Target, a putative 3-methyladenine DNA glycosylase from Corynebacterium glutamicum: MYALVTLAWWDFRTVRPRIGAMPIDFLQPAEIVAPQLLGCTLTHGGVGIRITEVEAYLDSTDEAAHTYRGKTPRNAAMFGPGGHMYVYISYGIHRAGNIVCGPEGTGQGVLLRAGEVVSGESIAQNRRGERIPHARLAQGPGNFGQALGLEVSDNHASVFGPSFLISDGVETPEIVRGPRIGISKNTEALLRFWIPNDPTVSGRRGYPKE

Starting binder, a 77-residue minibinder: QSEEEKREELLEFLEGLVDMMGDFDDEEDLTDPELVKKVLEKIDEAEPESEEDRKRAEKTKEILREILKMLEEEQKQ

Structure prediction before any mutation:
């Protein structure tokens, strides 16, 4: 077994754990977690998506949140532990993915709105359609869910494996914030976060207006 | 419920649906009946995975047909 190689390997391994990415603390409020997700890659079903646009939905103080009026059978996953998926079918046709945040029982989460497919592109392409451009594969909450292959049975799955894995990106992106889109309540809250000018962002993708 | 409040609710529904789909420009005119027809076509192409999803999709189409009728009537005036 190569005594010299083994000794070098054991000495190297006992120095210390790898210094690298710090896992996101999903016990933090959704408005804190949301910008931290930008630039991270969410991997599931052979597809990895670099997250470029998210929205935070808060608890009973946020009229736009599914959890505003409390726990229901449909939204039960949002009241579970942070760092787990909440997947729902929107309008009967789209699977929208959320990552639960905050202490268990608080009902907060982050909607995954857009990203860039960075691995498993042929799989994502097959799910989305042959003529969909790269930048549009996961552009919009429904398209993100379709590209990633989300199912309602993914409810409660951890984002730390084995089915889903959240991992850091190569670099910390510039991040901007503004009003959420597609909602009619609490419209002034600045709870949409995106990487400015990234072509995958589904809403206004430039810098926010003053 | 007033006619204007009903109209606002229907257009808010359409806005949320169009945003969720992600297939449309942010420049699309939500009051254009042709947009609603395109949305209906895309929903008709979907294949619901459960009876519950099918029922929700049918309800969504029912609301879209109401919006379409409302917008077409507005164009006659």
């Amino acid at each position: 077994m190569y005594a010299l190689v083994t000794l070098a390997w054991w000495d190297f391994r006992t120095v210390r754990p790898r210094i690298g990415a710090m896992p996101i603390d999903f016990l933090q409020p959704a408005e804190i977690v949301a910008p931290q997700l930008l630039g991270c890659t969410l991997t599931h079903g052979g597809v990895g998506i670099r997250i470029t646009e998210v929205e935070a939905y808060l608890d009973s103080t946020d009229e736009a949140a599914h959890t505003y009026r409390g726990k229901t059978p449909r939204n039960a996953a949002m009241f579970g532990p942070g760092g787990h998926m909440y997947v729902y079918i929107s309008y009967g046709i789209h699977r929208a993915g959320n990552i639960v945040c905050g202490p268990e029982g608080t009902g907060q989460g982050v909607l995954l709105r857009a990203g860039e497919v960075v691995s498993g592109e042929s799989i994502a392409q097959n799910r989305r359609g042959e003529r969909i451009p790269h930048a549009r594969l996961a552009q919009g909450p429904g398209n993100f869910g379709q590209a990633l292959g989300l199912e309602v049975s993914d409810n409660h799955a951890s984002v730390f494996g084995p089915s889903f894995l959240i991992s850091d990106g190569v670099e910390t992106p510039e991040i901007v914030r503004g009003p959420r889109i597609g909602i009619s309540k609490n419209t002034e809250a600045l709870l949409r976060f995106w990487i400015p000018n990234d072509p995958t962002v589904s809403g206004r993708r430039g810098y926010p207006k003053e | 419920q007033s006619e204007e409040e009903k109209r606002e609710e229907l257009l808010e529904f359409l806005e949320g649906l169009v945003d969720m789909m992600g297939d449309f420009d942010d420049e699309e005119d939500l009051t254009d009946p042709e947009l609603v027809k395109k949305v209906l076509e895309k929903i008709d192409e979907a294949e619901p995975e459960s009876e519950e999803d099918r029922k929700r999709a049918e309800k969504t189409k029912e609301i879209l047909r109401e919006i379409l009728k409302m917008l077409e009537e507005e164009q006659k005036q």

The site centres on the target's strand-and-loop stretch from Tyr88 to Ala96 and the helix beginning at Pro141, with Arg113, Arg128 and the loop around Gly182 nearby. Every structure here, and every gain, loss or tie, is a computed estimate rather than a measurement. Each step edits the parent sequence, the best design so far.

Step 1 is D19E. Asp19, in the binder's first helix, forms a salt bridge with target Arg113 and rests against Ile181 and Gly182. With D19E, the binder is predicted to hold the target less firmly. Glu19 keeps the bridge and Ile181 but leaves Gly182. The charge is unchanged, so the extra length probably fits poorly.

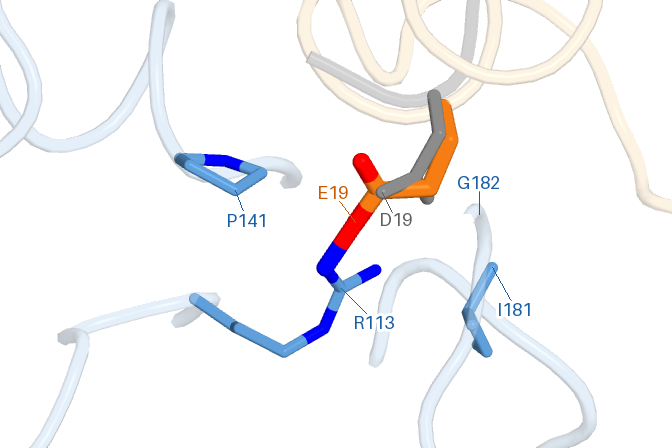
D19E beside target Arg113, Ile181 and Gly182, with the old side chain gray, the new one orange and target residues blue. The close-ups each come from a single predicted structure, whose polar contacts are dashed; some don't hold up in repeat predictions, and the text doesn't count them.

Step 2 is M21W. Binder Met21 lies against target His94 and hydrogen-bonds to Asn143 through its backbone. Relative to the parent sequence, M21W makes a poorer binder in the prediction. Trp21 keeps both contacts, reaches target Ile93 and adds a hydrogen bond to His94, but binder Met20 loses target Ala96. The bulky ring may unsettle its neighbour.

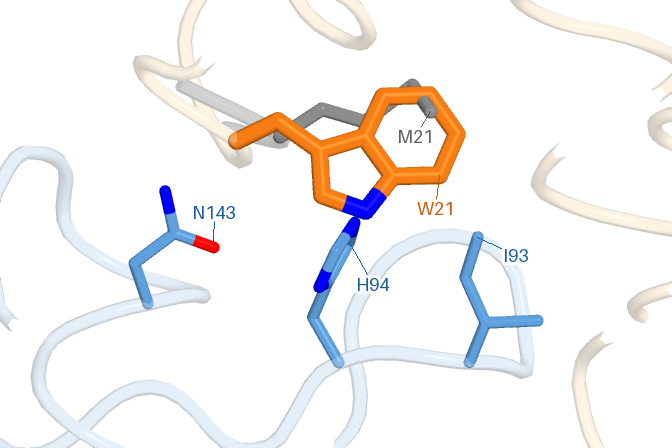
M21W with target Ile93, His94 and Asn143.

Step 3 examines G16Y, where the binder's first helix only grazes target Tyr91 and Gly182. Predicted binding is diminished. Tyr16 meets Tyr91, but that target residue loses its hydrogen bond from the binder's Leu17 backbone and its contact with Met20, which also leaves target Ala96. Glycine probably lets the helix approach more closely than a ring allows.

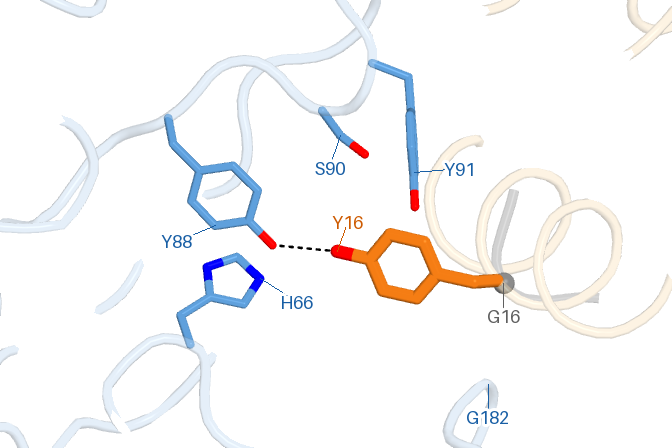
G16Y with target Tyr88, Ser90, Tyr91 and Gly182.

Step 4 is D23E, in the loop after that helix. Binder Asp23 makes a salt bridge with target Arg128 and a hydrogen bond to Asn143. The variant is predicted to bind less strongly. Glu23 retains only the bridge, suggesting that the shorter acid is better placed to serve both partners.

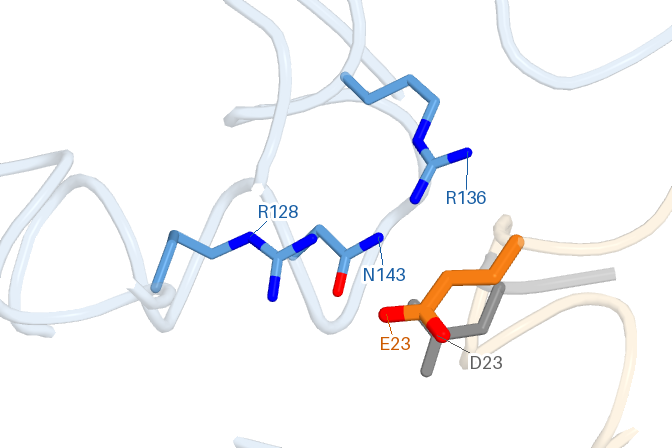
D23E with target Arg128, Arg136 and Asn143.

Step 5 is A46E. Ala46, in the loop after the binder's second helix, leans on target Ile93. Against the parent sequence, the computed advantage goes to the variant, and A46E is carried forward. Glu46 itself has no lasting target contact. Instead, binder Arg56 gains target Ile89 and binder Thr60 gains Ile93, while Arg56 also nears the like-charged target Arg95. The binder gives up its Leu17 backbone bond to Tyr91, Met20 contact with Ala96 and Glu49 bridge to Arg95. The third helix may settle more favorably, but these mixed changes do not clearly explain the gain.

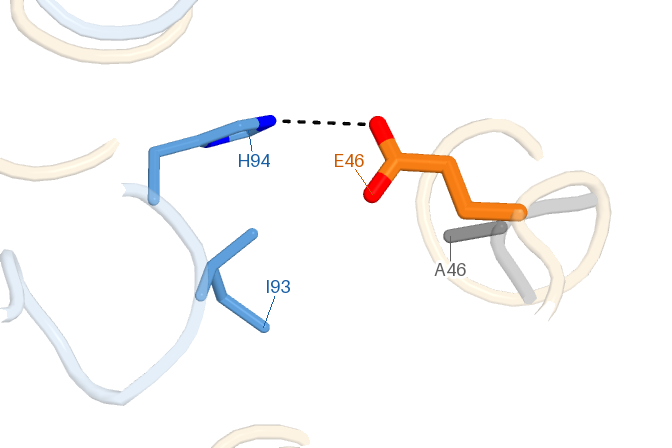
A46E with target Ile93 and His94, the old binder laid onto the new pose.

Step 6 is M20E. Binder Met20 nestles among target Ser90, Tyr91 and Pro141, its backbone hydrogen-bonded to that of Gly142. As a result of M20E, predicted affinity falls sharply. Glu20 keeps the backbone bond and both ring contacts and hydrogen-bonds to Ser90, while binder Thr60 loses target Ile93. That new bond probably cannot repay the cost of taking a charge out of water into largely nonpolar surroundings.

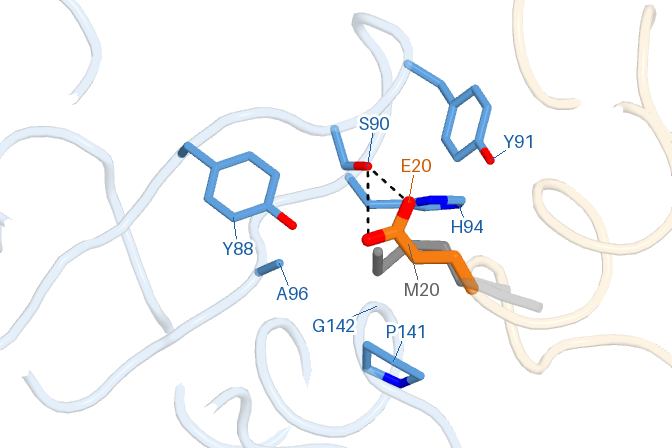
M20E with target Ser90, Tyr91, Pro141 and Gly142.

Step 7 is E12R. Glu12, in the binder's first helix, rests on target Ser184. With E12R, the modelled binder holds the target less firmly. Arg12 still reaches Ser184, but a backbone hydrogen bond from binder Asp23 to target Arg136 disappears. The local contact explains little, though added positive charge may suit this arginine-rich site poorly.

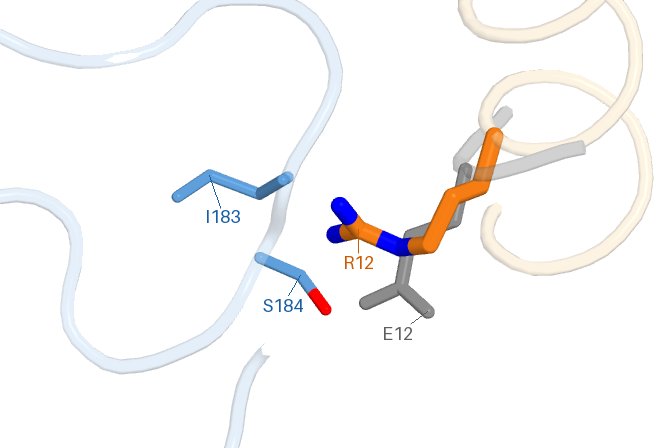
E12R with target Ile183 and Ser184.

Step 8 is D19S, replacing the binder aspartate that bridges to target Arg113 and touches Ile181 and Gly182. Relative to the parent sequence, D19S makes a better predicted binder, and it joins A46E. Ser19 stays on Ile181 and bonds to Arg113 through its own backbone. Binder Met20 loses target Ser90, and binder Asp23 loses its links to target Arg136. Taken with D19E, this suggests that a compact side chain matters more here than a salt bridge.

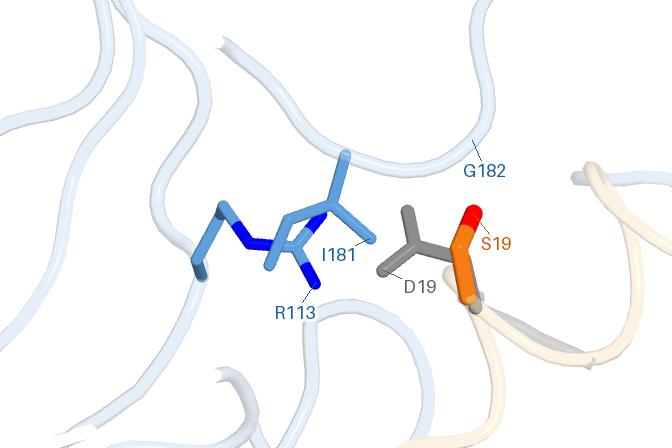
D19S with target Arg113, Ile181 and Gly182.

Step 9 examines E12T, again replacing the binder glutamate on target Ser184. Computed binding is greatly diminished. Thr12 hardly reaches Ser184, binder Glu15 leaves target Gly182, and binder Asp26 loses its bond to the target's Arg204 backbone. Salt bridges regained by binder Asp23 and Glu49, to target Arg128 and Arg95, do not compensate. Threonine is short, branched and a weak helix former, so it may lose reach and local structure as well as the negative charge that arginine also removed.

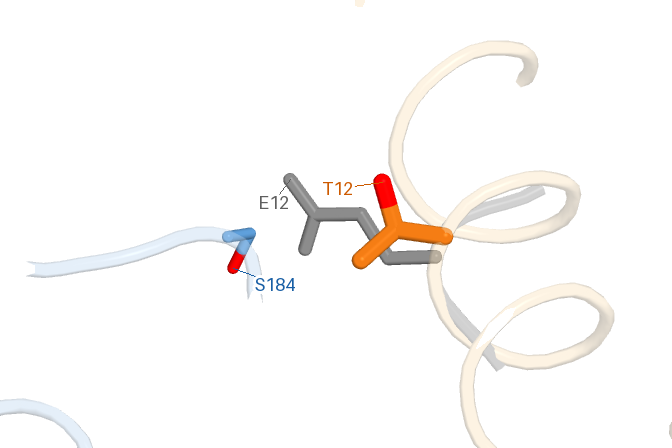
E12T with target Ser184.

Step 10 is R56Q. Arg56, in the binder's third helix, lies along target Ile89 and Gly92, close to the positive Arg95. The variant is predicted to bind far less strongly. Gln56 keeps only Gly92, and binder Thr60 slips off target Ile93, although the Leu17 backbone bond to target Tyr91 returns. Arginine's long side chain apparently provides packing worth more than any repulsion it brings.

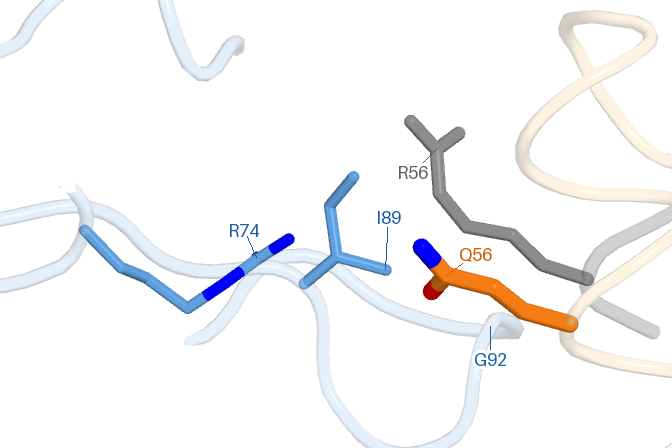
R56Q with target Arg74, Ile89 and Gly92.

Step 11 is S19N. Binder Ser19 touches target Ile181 and makes a backbone bond to Arg113. Here the predicted advantage goes to the parent sequence. Asn19 hydrogen-bonds to Arg113 and the Ile181 backbone and touches Gly182, while binder Asp23 regains a bridge to target Arg136. These added contacts do not explain a loss, but the result fits a preference for small size at position 19.

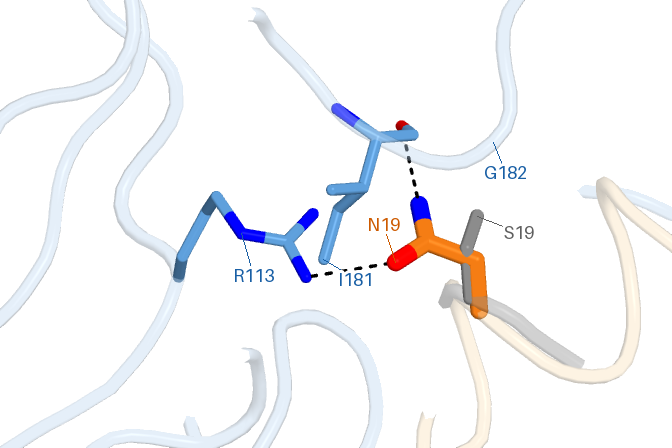
S19N with target Arg113, Ile181 and Gly182.

Step 12 is M20F. Binder Met20 now sits against target Tyr91, Leu111 and Pro141, still backbone-bonded to Gly142. With this edit, computed affinity drops steeply. Phe20 spreads onto target Ser90, His94, Ala96 and Gly142 but misses Leu111. Despite polar bonds gained elsewhere, binder Arg56 and Thr60 lose target Ile89 and Ile93. A rigid ring may shift the binder where flexible methionine adapts, so being nonpolar seems insufficient.

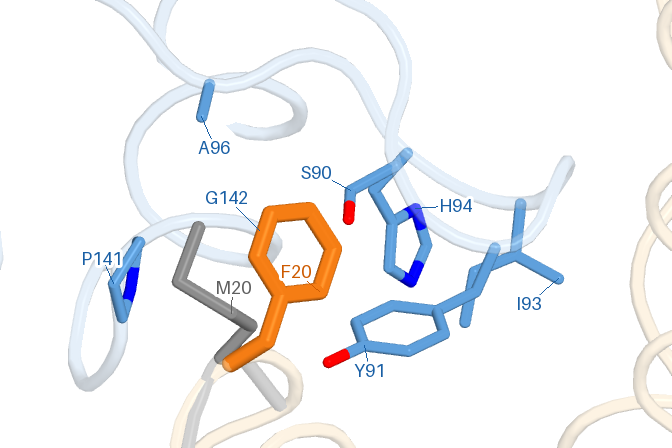
M20F with target Ser90, Tyr91, His94, Ala96, Pro141 and Gly142.

Step 13 is A57G. Ala57, in the binder's third helix, just brushes target Gly92 and Ile93. With A57G, the binder is predicted to hold the target about as firmly, and the parent sequence stays. Gly57 brushes only Gly92, so the methyl group probably contributes little.

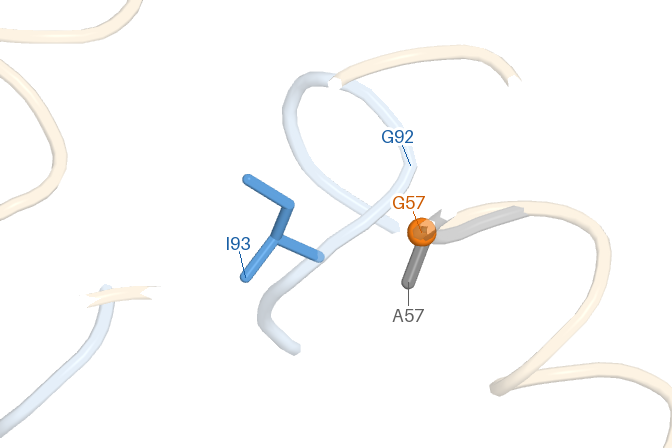
A57G with target Gly92 and Ile93.

Step 14 is A57D, at the same binder alanine near target Gly92 and Ile93. Relative to the parent sequence, it makes a much poorer predicted binder. Asp57 skims Gly92 and finds no partner for its charge, while binder Leu17 gains target Ile93 and binder Asp23 bridges to target Arg136. Since glycine is tolerated, the likely cost is added bulk or an unpaired charge in a confined spot.

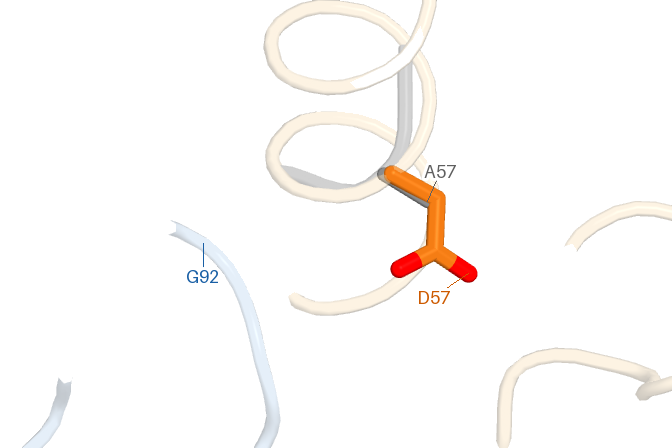
A57D with target Gly92, the old binder laid onto the new pose.

Step 15 examines G22L. Gly22, just past the binder's first helix, lightly touches target Gln139, Gly140, Asn143 and Ser202. Predicted binding is severely diminished. The variant cannot be placed reliably on the target, so its contacts are unknown. Leucine may lack room, or the turn may need backbone angles that glycine adopts most easily.

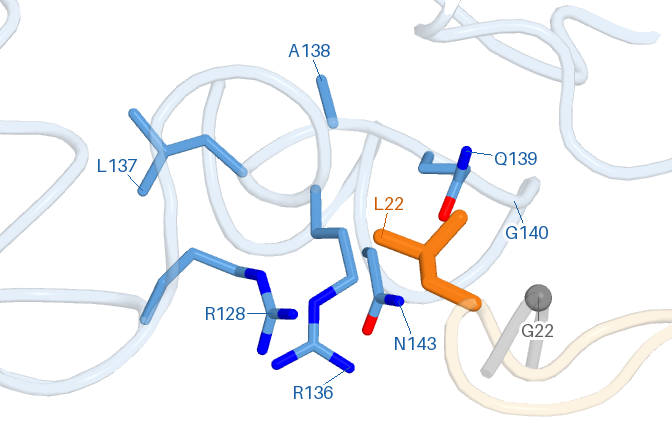
G22L with target Gln139, Gly140 and Asn143, the variant laid onto the earlier design's pose.

The best design carries A46E+D19S. It is predicted to bind far better than the starting binder, with a confidently modelled interface.

Final binder: QSEEEKREELLEFLEGLVSMMGDFDDEEDLTDPELVKKVLEKIDEEEPESEEDRKRAEKTKEILREILKMLEEEQKQ

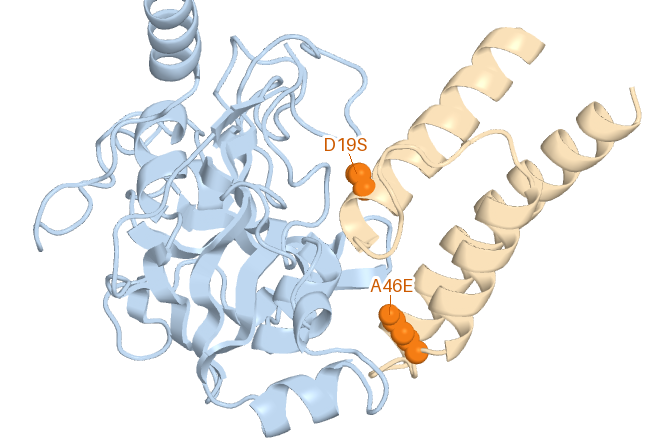
The final complex, with the target pale blue, the binder pale orange and the side chains that differ from the start as orange spheres.

The predictions favor a flexible, nonpolar methionine at binder position 20, set against target Tyr91, Leu111 and Pro141, with backbone bonds from positions 19 to 21 to target Arg113, Gly142 and Asn143. Around this core they favor small serine at 19, methionine over tryptophan at 21, glycine at 16 and 22, a short acid at 23 for target Asn143, and glutamate at 12 for target Ser184. On the third helix they favor a long arginine at 56 across target Ile89 and Gly92, and alanine or glycine at 57. Glutamate is preferred to alanine at 46, apparently indirectly. Binder Phe13 and Leu17 on target Tyr91, Ile43 and Thr60 on Ile93, and Asp53 paired with Arg95 also carry the modelled interface, though they remain untested.

The predictions disfavor bulk where the binder approaches closely, an acid at 20 or 57, a rigid ring at 20, and arginine or threonine at 12. At this site, extra contacts from an edited residue often accompany weaker predicted binding, so the fit of the whole interface appears to count for more than any local addition.